A histidine on one helix of the target, an ANTAR domain-containing protein from Streptomyces, lies against the CDR3 loop of the nanobody examined here. Every structure and binding outcome below comes from prediction, and none has been measured.

Target sequence: MEKTQLQRALSSRIVIEQAKGILAERWNATPDAAYDALRTYARARRLRISDCARHIIDQTLDTDEIPHV

Starting nanobody: QVQLVESGGGLVQAGDSLRLACAASGITENVGIMGWFRQAPGKEREYIARISRSGSRTYYADSVKGRYTISRDNAKNTAYLQMNSLKPEDTANYYCAAADLSYPPLSPGGLSYWGQGTQVTVSS

Modelled complex:
């Protein structure tokens, strides 16, 4: 297993956790509910969850554009 | 892939208004934010305005705040920059840029696509 692939997997998890925290805080929701909404959004658009997470962190995806309950 | 084409630049006098347009074409369904940069001769490129995909959030650099307005029309896949009360200091090449949610943010500001630029020259 190449070190670069492992580093990308760890980085992807870190950014997803960071995005979950941002969403949960803004929506007053649990992290699990935030994750489910993020995953649903990404799947509907055939996007990688980690890319959506990076865009949330970089403020290139507005959190108001993600449907949530 | 997405291509961005700017238009609306030109030569104007101080105090005039000008409206730039940035038309996106190609696979635009996952275009996120769109933004405007400018670069004057001998100066670094400046991020001057951006607008979220929905249009609900905007940002302006202090140098243009109150004089420039960014908007977008997603039915036309086009962002606009209304520039009022133009000053000679606004003379620059103006570039449009956009994020593509299909890819990780790879450049400053998470922007994946850049237009060729349109020149704005403001004479005194």
């Amino acid at each position: 297993m190449e070190k670069t692939q492992l580093q990308r997997a760890l980085s992807s998890r870190i950014v997803i956790e960071q995005a979950k925290g941002i969403l949960a805080e803004r929506w007053n929701a649990t992290p699990d509910a935030a994750y489910d909404a993020l995953r649903t959004y990404a799947r509907a658009r055939r996007l990688r969850i980690s890319d959506c997470a990076r865009h949330i962190i970089d403020q290139t995806l507005d959190t108001d554009e993600i449907p949530h309950v | 892939q997405v291509q961005l084409v700017e238009s609306g630049g030109g030569l104007v006098q101080a105090g005039d208004s000008l409206r730039l347009a940035c038309a996106a074409s190609g696979i635009t369904e996952n275009v996120g934010i769109m933004g405007w940069f400018r670069q004057a001769p001998g100066k670094e490129r400046e991020y001057i305005a951006r607008i979220s995909r929905s249009g609900s959030r905007t940002y302006y650099a202090d140098s243009v705040k109150g004089r420039y307005t960014i908007s977008r029309d997603n039915a036309k896949n086009t962002a606009y920059l209304q520039m009022n009360s133009l000053k000679p200091e606004d003379t620059a090449n103006y570039y449009c840029a956009a994020a593509d949610l299909s890819y990780p943010p790879l450049s400053p500001g998470g922007l994946s696509y850049w237009g060729q630029g349109t020149q704005v020259t403001v004479s005194s």

Numbering is sequential along each chain, without an antibody scheme, and residues belong to the binder unless assigned to the target. Initially, CDR3 meets the histidine, target H55, and its helical neighbours D51, R54 and D58. CDR1 rests on target loop residues L47 and T60, while CDR2 reaches target Q59, D62 and E65. Each design is made from the best so far, called the parent, and compared with it.

Consider first Y103K in CDR3, where the tyrosine forms a backbone hydrogen bond with target H55. The replacement makes little difference to predicted binding. Lysine keeps the bond, as expected for a contact made through the main chain.

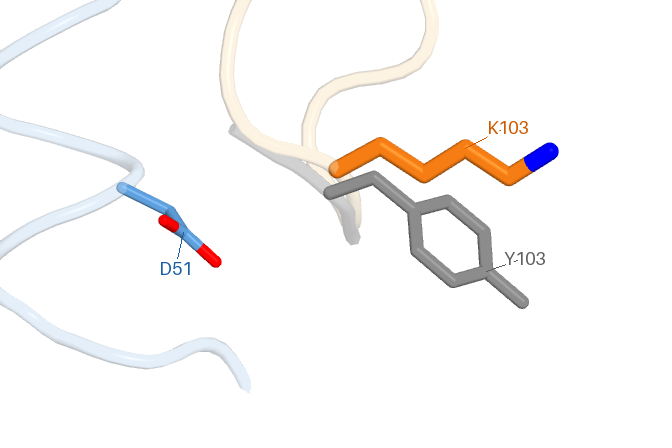
Y103K beside target D51, with the old side chain in gray, the new in orange and the target in blue. Here and below, any dashes link polar atoms that lie close in one sampled model; some don't hold up in repeat predictions, and the text doesn't count them.

The next design models Y103H at the same backbone contact with target H55, and binding appears unaffected. The hydrogen bond again persists, suggesting that the tyrosine side chain itself contributes little.

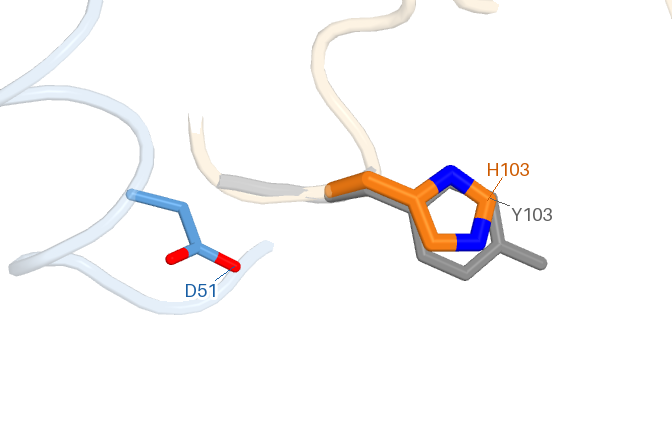
Y103H beside target D51.

L101I and S102H alter CDR3 where leucine lies against target H55 and L61 and serine grazes target L47 and D51. Of parent and variant, the better predicted binder is the parent, by far. The variant cannot be placed reliably on the target. Isoleucine branches closer to the backbone and may fit poorly, but the histidine could also be responsible.

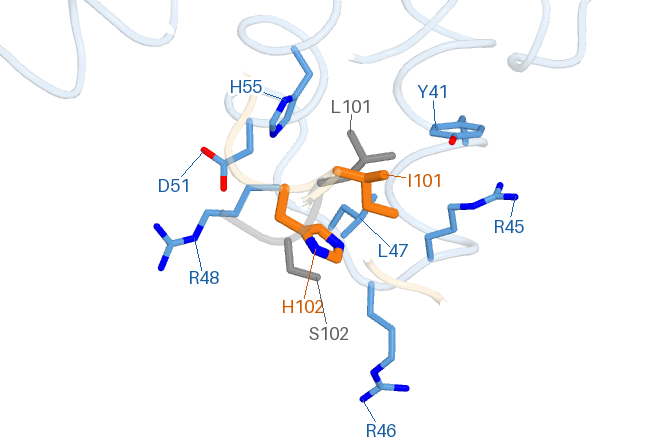
L101I and S102H overlaid on the parent's pose, near target L47, D51 and H55.

I33P in CDR1 and A99P in CDR3 replace two residues that rest on target T60. After these replacements, the binder is expected to show a large loss in affinity. No dependable binding mode emerges. Proline restricts the backbone and removes its amide hydrogen, which could distort either loop.

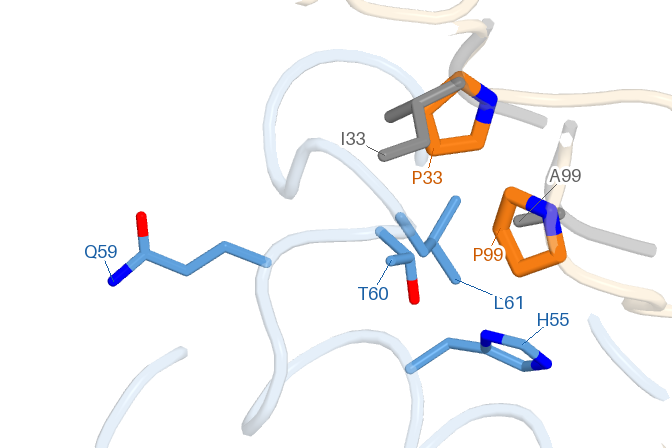
I33P and A99P overlaid on the parent's pose, near target H55, Q59, T60 and L61.

I33H and P104H change the CDR1 contact with target T60 and the CDR3 contact with target D51, respectively. Given both, the nanobody is predicted to bind much worse. Its position becomes uncertain, perhaps because a polar ring suits position 33 poorly or because CDR3 needs the rigidity of its proline.

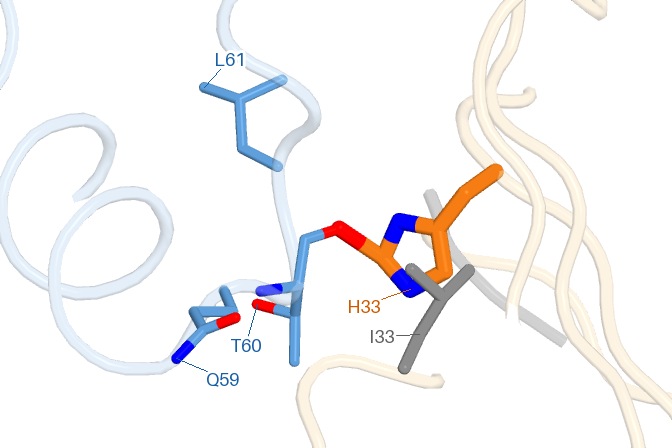
I33H beside target Q59, T60 and L61.

S56T changes a CDR2 serine with no consistent target contact, and S102R the CDR3 serine that brushes target L47 and D51. Once both are made, the modelled interaction is about as strong as in the parent. R102 lies against target L47, and N30 gains a hydrogen bond to target R45. These added contacts bring no evident benefit, and neither replacement is kept.

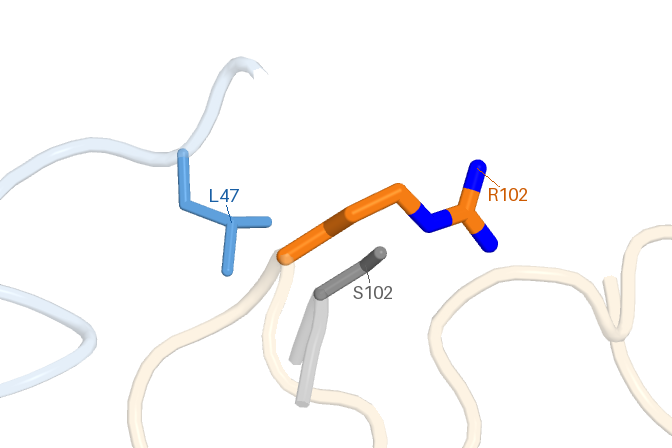
S102R beside target L47.

Take next L101N and P104K in CDR3, where leucine contacts target H55 and L61 and proline contacts target D51. The pair greatly harms predicted binding and leaves the complex ill defined. Lysine might in principle pair with the aspartate, but lost hydrophobic packing or loop rigidity plausibly matters more.

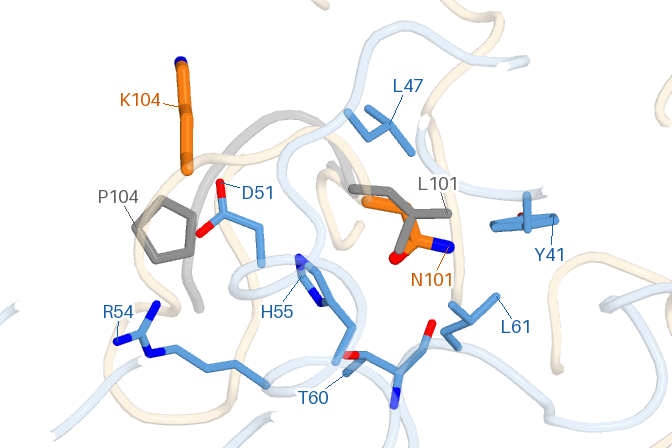
L101N and P104K overlaid on the parent's pose, near target D51, H55 and L61.

Modelled next is D100W, at a CDR3 aspartate with a backbone hydrogen bond to target H55, and it appears to impair binding. No reliable arrangement is found, so contacts cannot explain the loss. The bulky indole may crowd the loop.

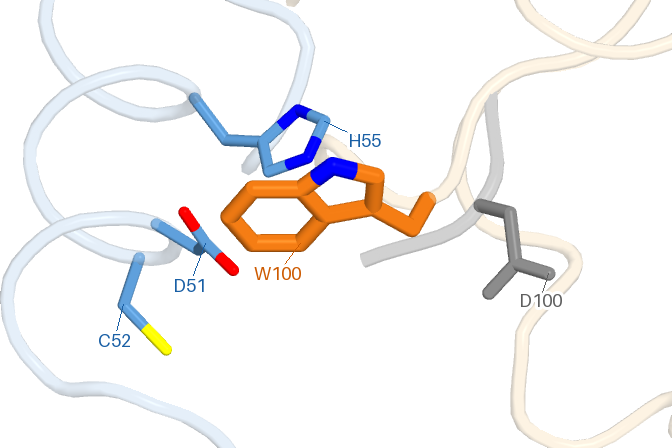
D100W overlaid on the parent's pose, near target D51, C52 and H55.

N30W in CDR1 and A99Y in CDR3 put aromatic rings where smaller residues touch target L47 and T60, respectively. Between this design and the parent, prediction favors the parent. The variant has no well-defined placement, and either ring may be too large for its site.

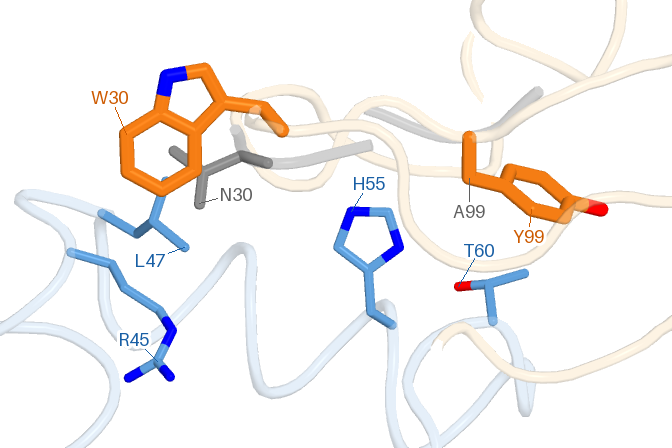
N30W and A99Y beside target R45, L47, H55 and T60.

L101F and P104I keep CDR3 nonpolar where leucine meets target H55 and L61 and proline meets target D51. After the change, computed affinity falls far below the parent's. No trustworthy complex results, which suggests that hydrophobicity alone is insufficient and that shape matters at one or both positions.

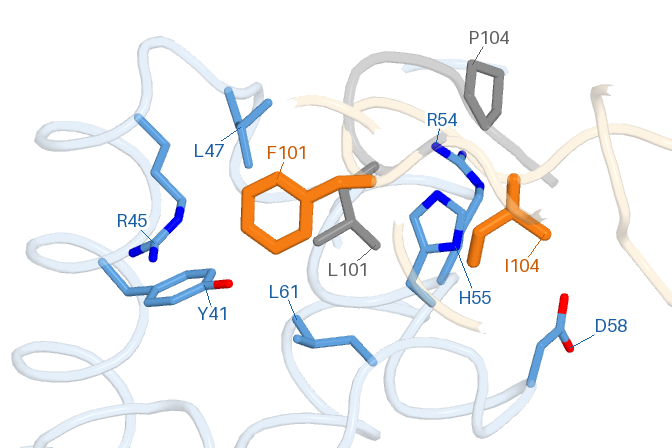
L101F and P104I overlaid on the parent's pose, near target L47, R54, H55 and L61.

S54D replaces a CDR2 serine with a backbone hydrogen bond to target E65, and G110K a CDR3 glycine that skims target H55 and T60. With these charges, the binder is expected to bind worse. Its placement is unresolved. Aspartate may be repelled by the acidic stretch around target E65, or lysine may not fit where glycine does.

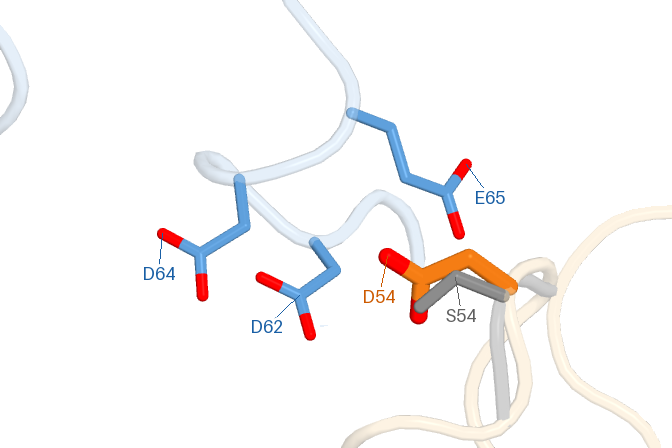
S54D overlaid on the parent's pose, near target D62, D64 and E65.

A99V adds two methyl groups to the CDR3 alanine resting on target T60. Once it is made, the predicted interaction is greatly strengthened, and this design becomes the parent. Valine still contacts target T60, while N30 gains a hydrogen bond to target R45 and D100 loses its backbone bond to target H55. The small branched side chain probably fills the space beside the threonine more completely.

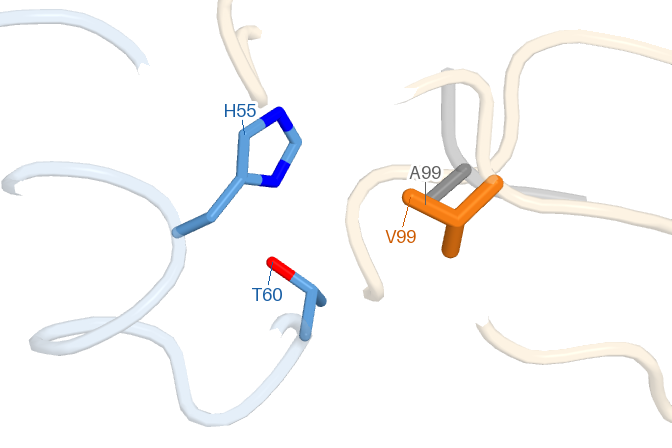
A99V beside target H55 and T60.

Consider now I33F in CDR1 and S52T in CDR2, whose original residues touch target T60 and D62, respectively. Together they help predicted binding, and both are carried forward. F33 spans target T60, L61 and D62, and T52 reaches target D62 and E65. R50 gains a hydrogen bond to the backbone of target Q59, and S54 and S56 gain bonds to target E65, although R53 loses its backbone bond there. Broader coverage of the target loop may explain the gain, which cannot be assigned to either replacement alone.

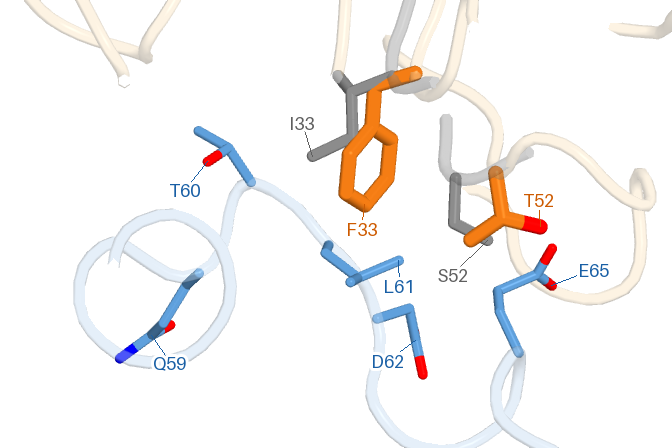
I33F and S52T beside target Q59, T60, L61, D62 and E65.

The following design models L101G, removing a CDR3 side chain that now contacts target L47, H55 and L61, and binding appears severely impaired. The nanobody no longer settles into a clear position. This single replacement suggests that the leucine is a hydrophobic anchor, although glycine may also loosen the loop.

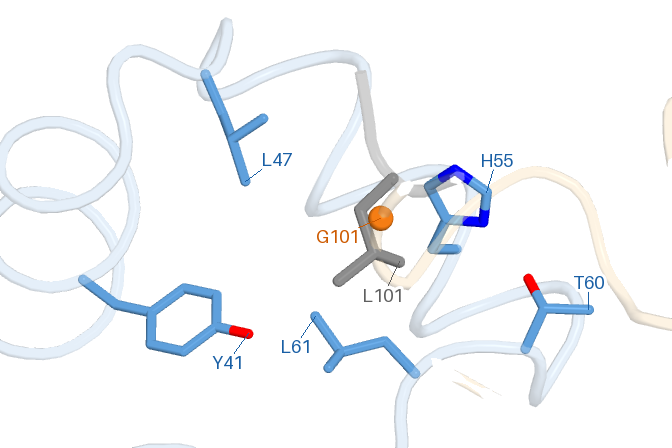
L101G overlaid on the parent's pose, near target L47, H55 and L61.

L101P and S102P replace that same leucine and the adjacent serine, which lightly touches target L47 and D51. Of the two designs, the parent is predicted to be much the better binder. The variant's binding mode is uncertain. Consecutive prolines probably reshape CDR3 as well as removing the leucine's packing.

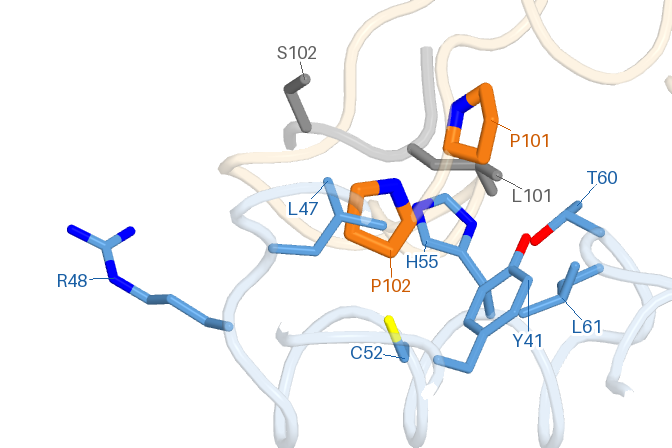
L101P and S102P overlaid on the parent's pose, near target L47, H55 and L61.

N30Y and F33Y both lie in CDR1. The asparagine bonds to the backbone of target R45 and touches target L47, while the phenylalanine covers target T60, L61 and D62. After these replacements, the binder shows a large loss in predicted affinity. Y30 keeps the asparagine's contacts, and Y33 rests on target T60 and L61 while hydrogen bonding to target D62. Elsewhere, S56 loses its bond to target E65, and L101 its contact with target L47. Burying a hydroxyl may be costly, but these modest shifts do not readily explain so large a loss.

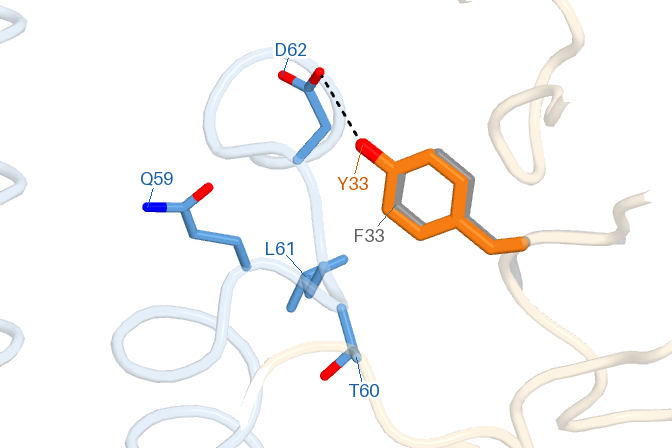
F33Y beside target Q59, T60, L61 and D62.

T52N changes the CDR2 threonine lying against target D62 and E65. Given asparagine, the nanobody is predicted to bind about as well, and the parent stays. N52 hydrogen bonds to both acids and R53 regains its backbone bond to target E65, but S56 and Y59 lose bonds to target E65 and D62, respectively. The gains and losses plausibly cancel.

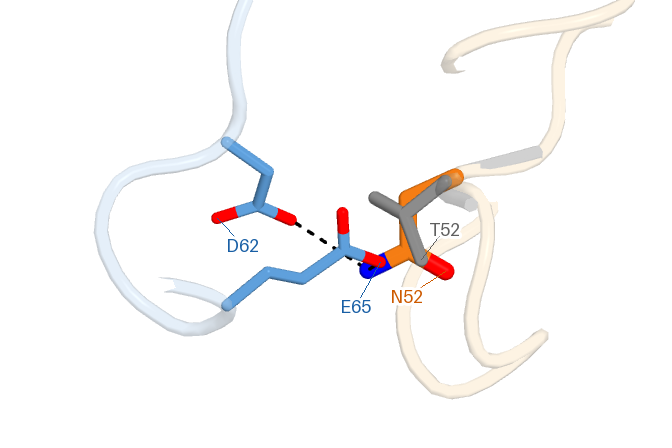
T52N beside target D62 and E65.

T52F replaces the same threonine, and Y103F the CDR3 tyrosine bonded through its backbone to target H55. Once both are made, the computed interaction is weakened. F103 keeps its bond, whereas F52 lies on target T60, L61 and D62, away from E65. R50 loses its bond to the backbone of target Q59, S54 loses its bonds to target E65, and R57 approaches the like-charged target R26, although E29 gains a backbone bond to target R45. Since position 103 tolerates other replacements, bulk at 52 is the likelier cause.

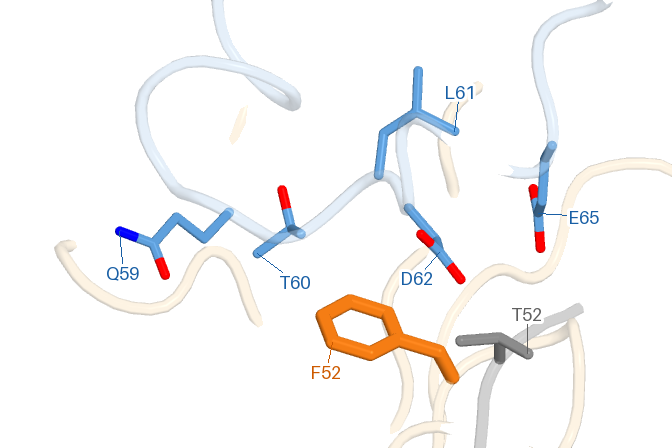
T52F beside target Q59, T60, L61, D62 and E65.

Turn to S102R and G109F in CDR3, where serine grazes target L47 and D51 and glycine grazes target T60. The pair improves predicted binding and is retained. R102 lies against target L47, while F109 remains only marginally in contact with target T60. R53 now rests on target E65, as S54 and S56 lose their bonds to it. Arginine's aliphatic stem may suit the leucine, but S102R brings no gain alongside S56T in the earlier parent, so the source of the improvement is unresolved.

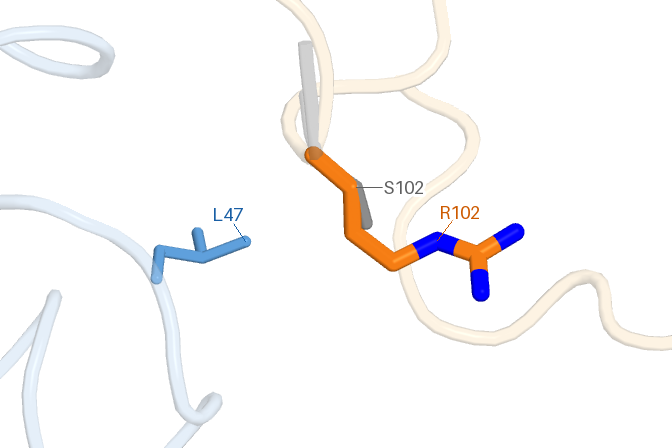
S102R beside target L47.

The best design overall carries I33F, S52T, A99V, S102R and G109F. Its interface is modelled with confidence, and it is predicted to bind far better than the starting nanobody.

Final nanobody: QVQLVESGGGLVQAGDSLRLACAASGITENVGFMGWFRQAPGKEREYIARITRSGSRTYYADSVKGRYTISRDNAKNTAYLQMNSLKPEDTANYYCAAVDLRYPPLSPFGLSYWGQGTQVTVSS

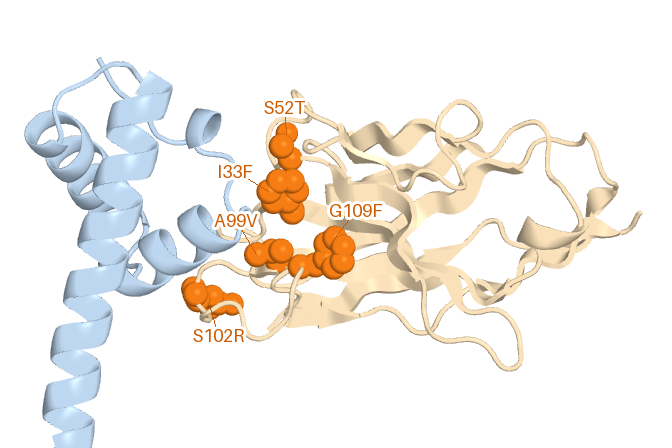
The whole final complex, with the target in pale blue, the binder in pale orange and side chains that differ from the start as orange spheres.

Against this target, the predictions favor closely fitted nonpolar side chains around target L47, H55, T60 and L61. Leucine is preferred at 101, where every design with another residue fares far worse. Valine at 99 gives the only gain traceable to a single replacement, although it is not among the final model's main contacts. Phenylalanine at 33 with threonine at 52 is favored as a pair, as is arginine at 102 with phenylalanine at 109. P104 and P105 lie along the target helix, and position 103 holds target H55 through its backbone while accepting lysine or histidine.

Polar contacts surround this core. N30 and R50 bond to the target backbone at R45 and Q59, R53 meets target E65, and R57 forms a salt bridge with target D64. Beside these acids, position 52 appears to suit a small polar residue, either threonine or asparagine. The predictions disfavor replacing L101 or placing tryptophan at 100. With less certainty, because the replacements come in pairs, they also disfavor new prolines in CDR1 or CDR3, loss of P104, aromatic rings at 30, 52 or 99, polar rings at 33, and aspartate at 54 together with lysine at 110.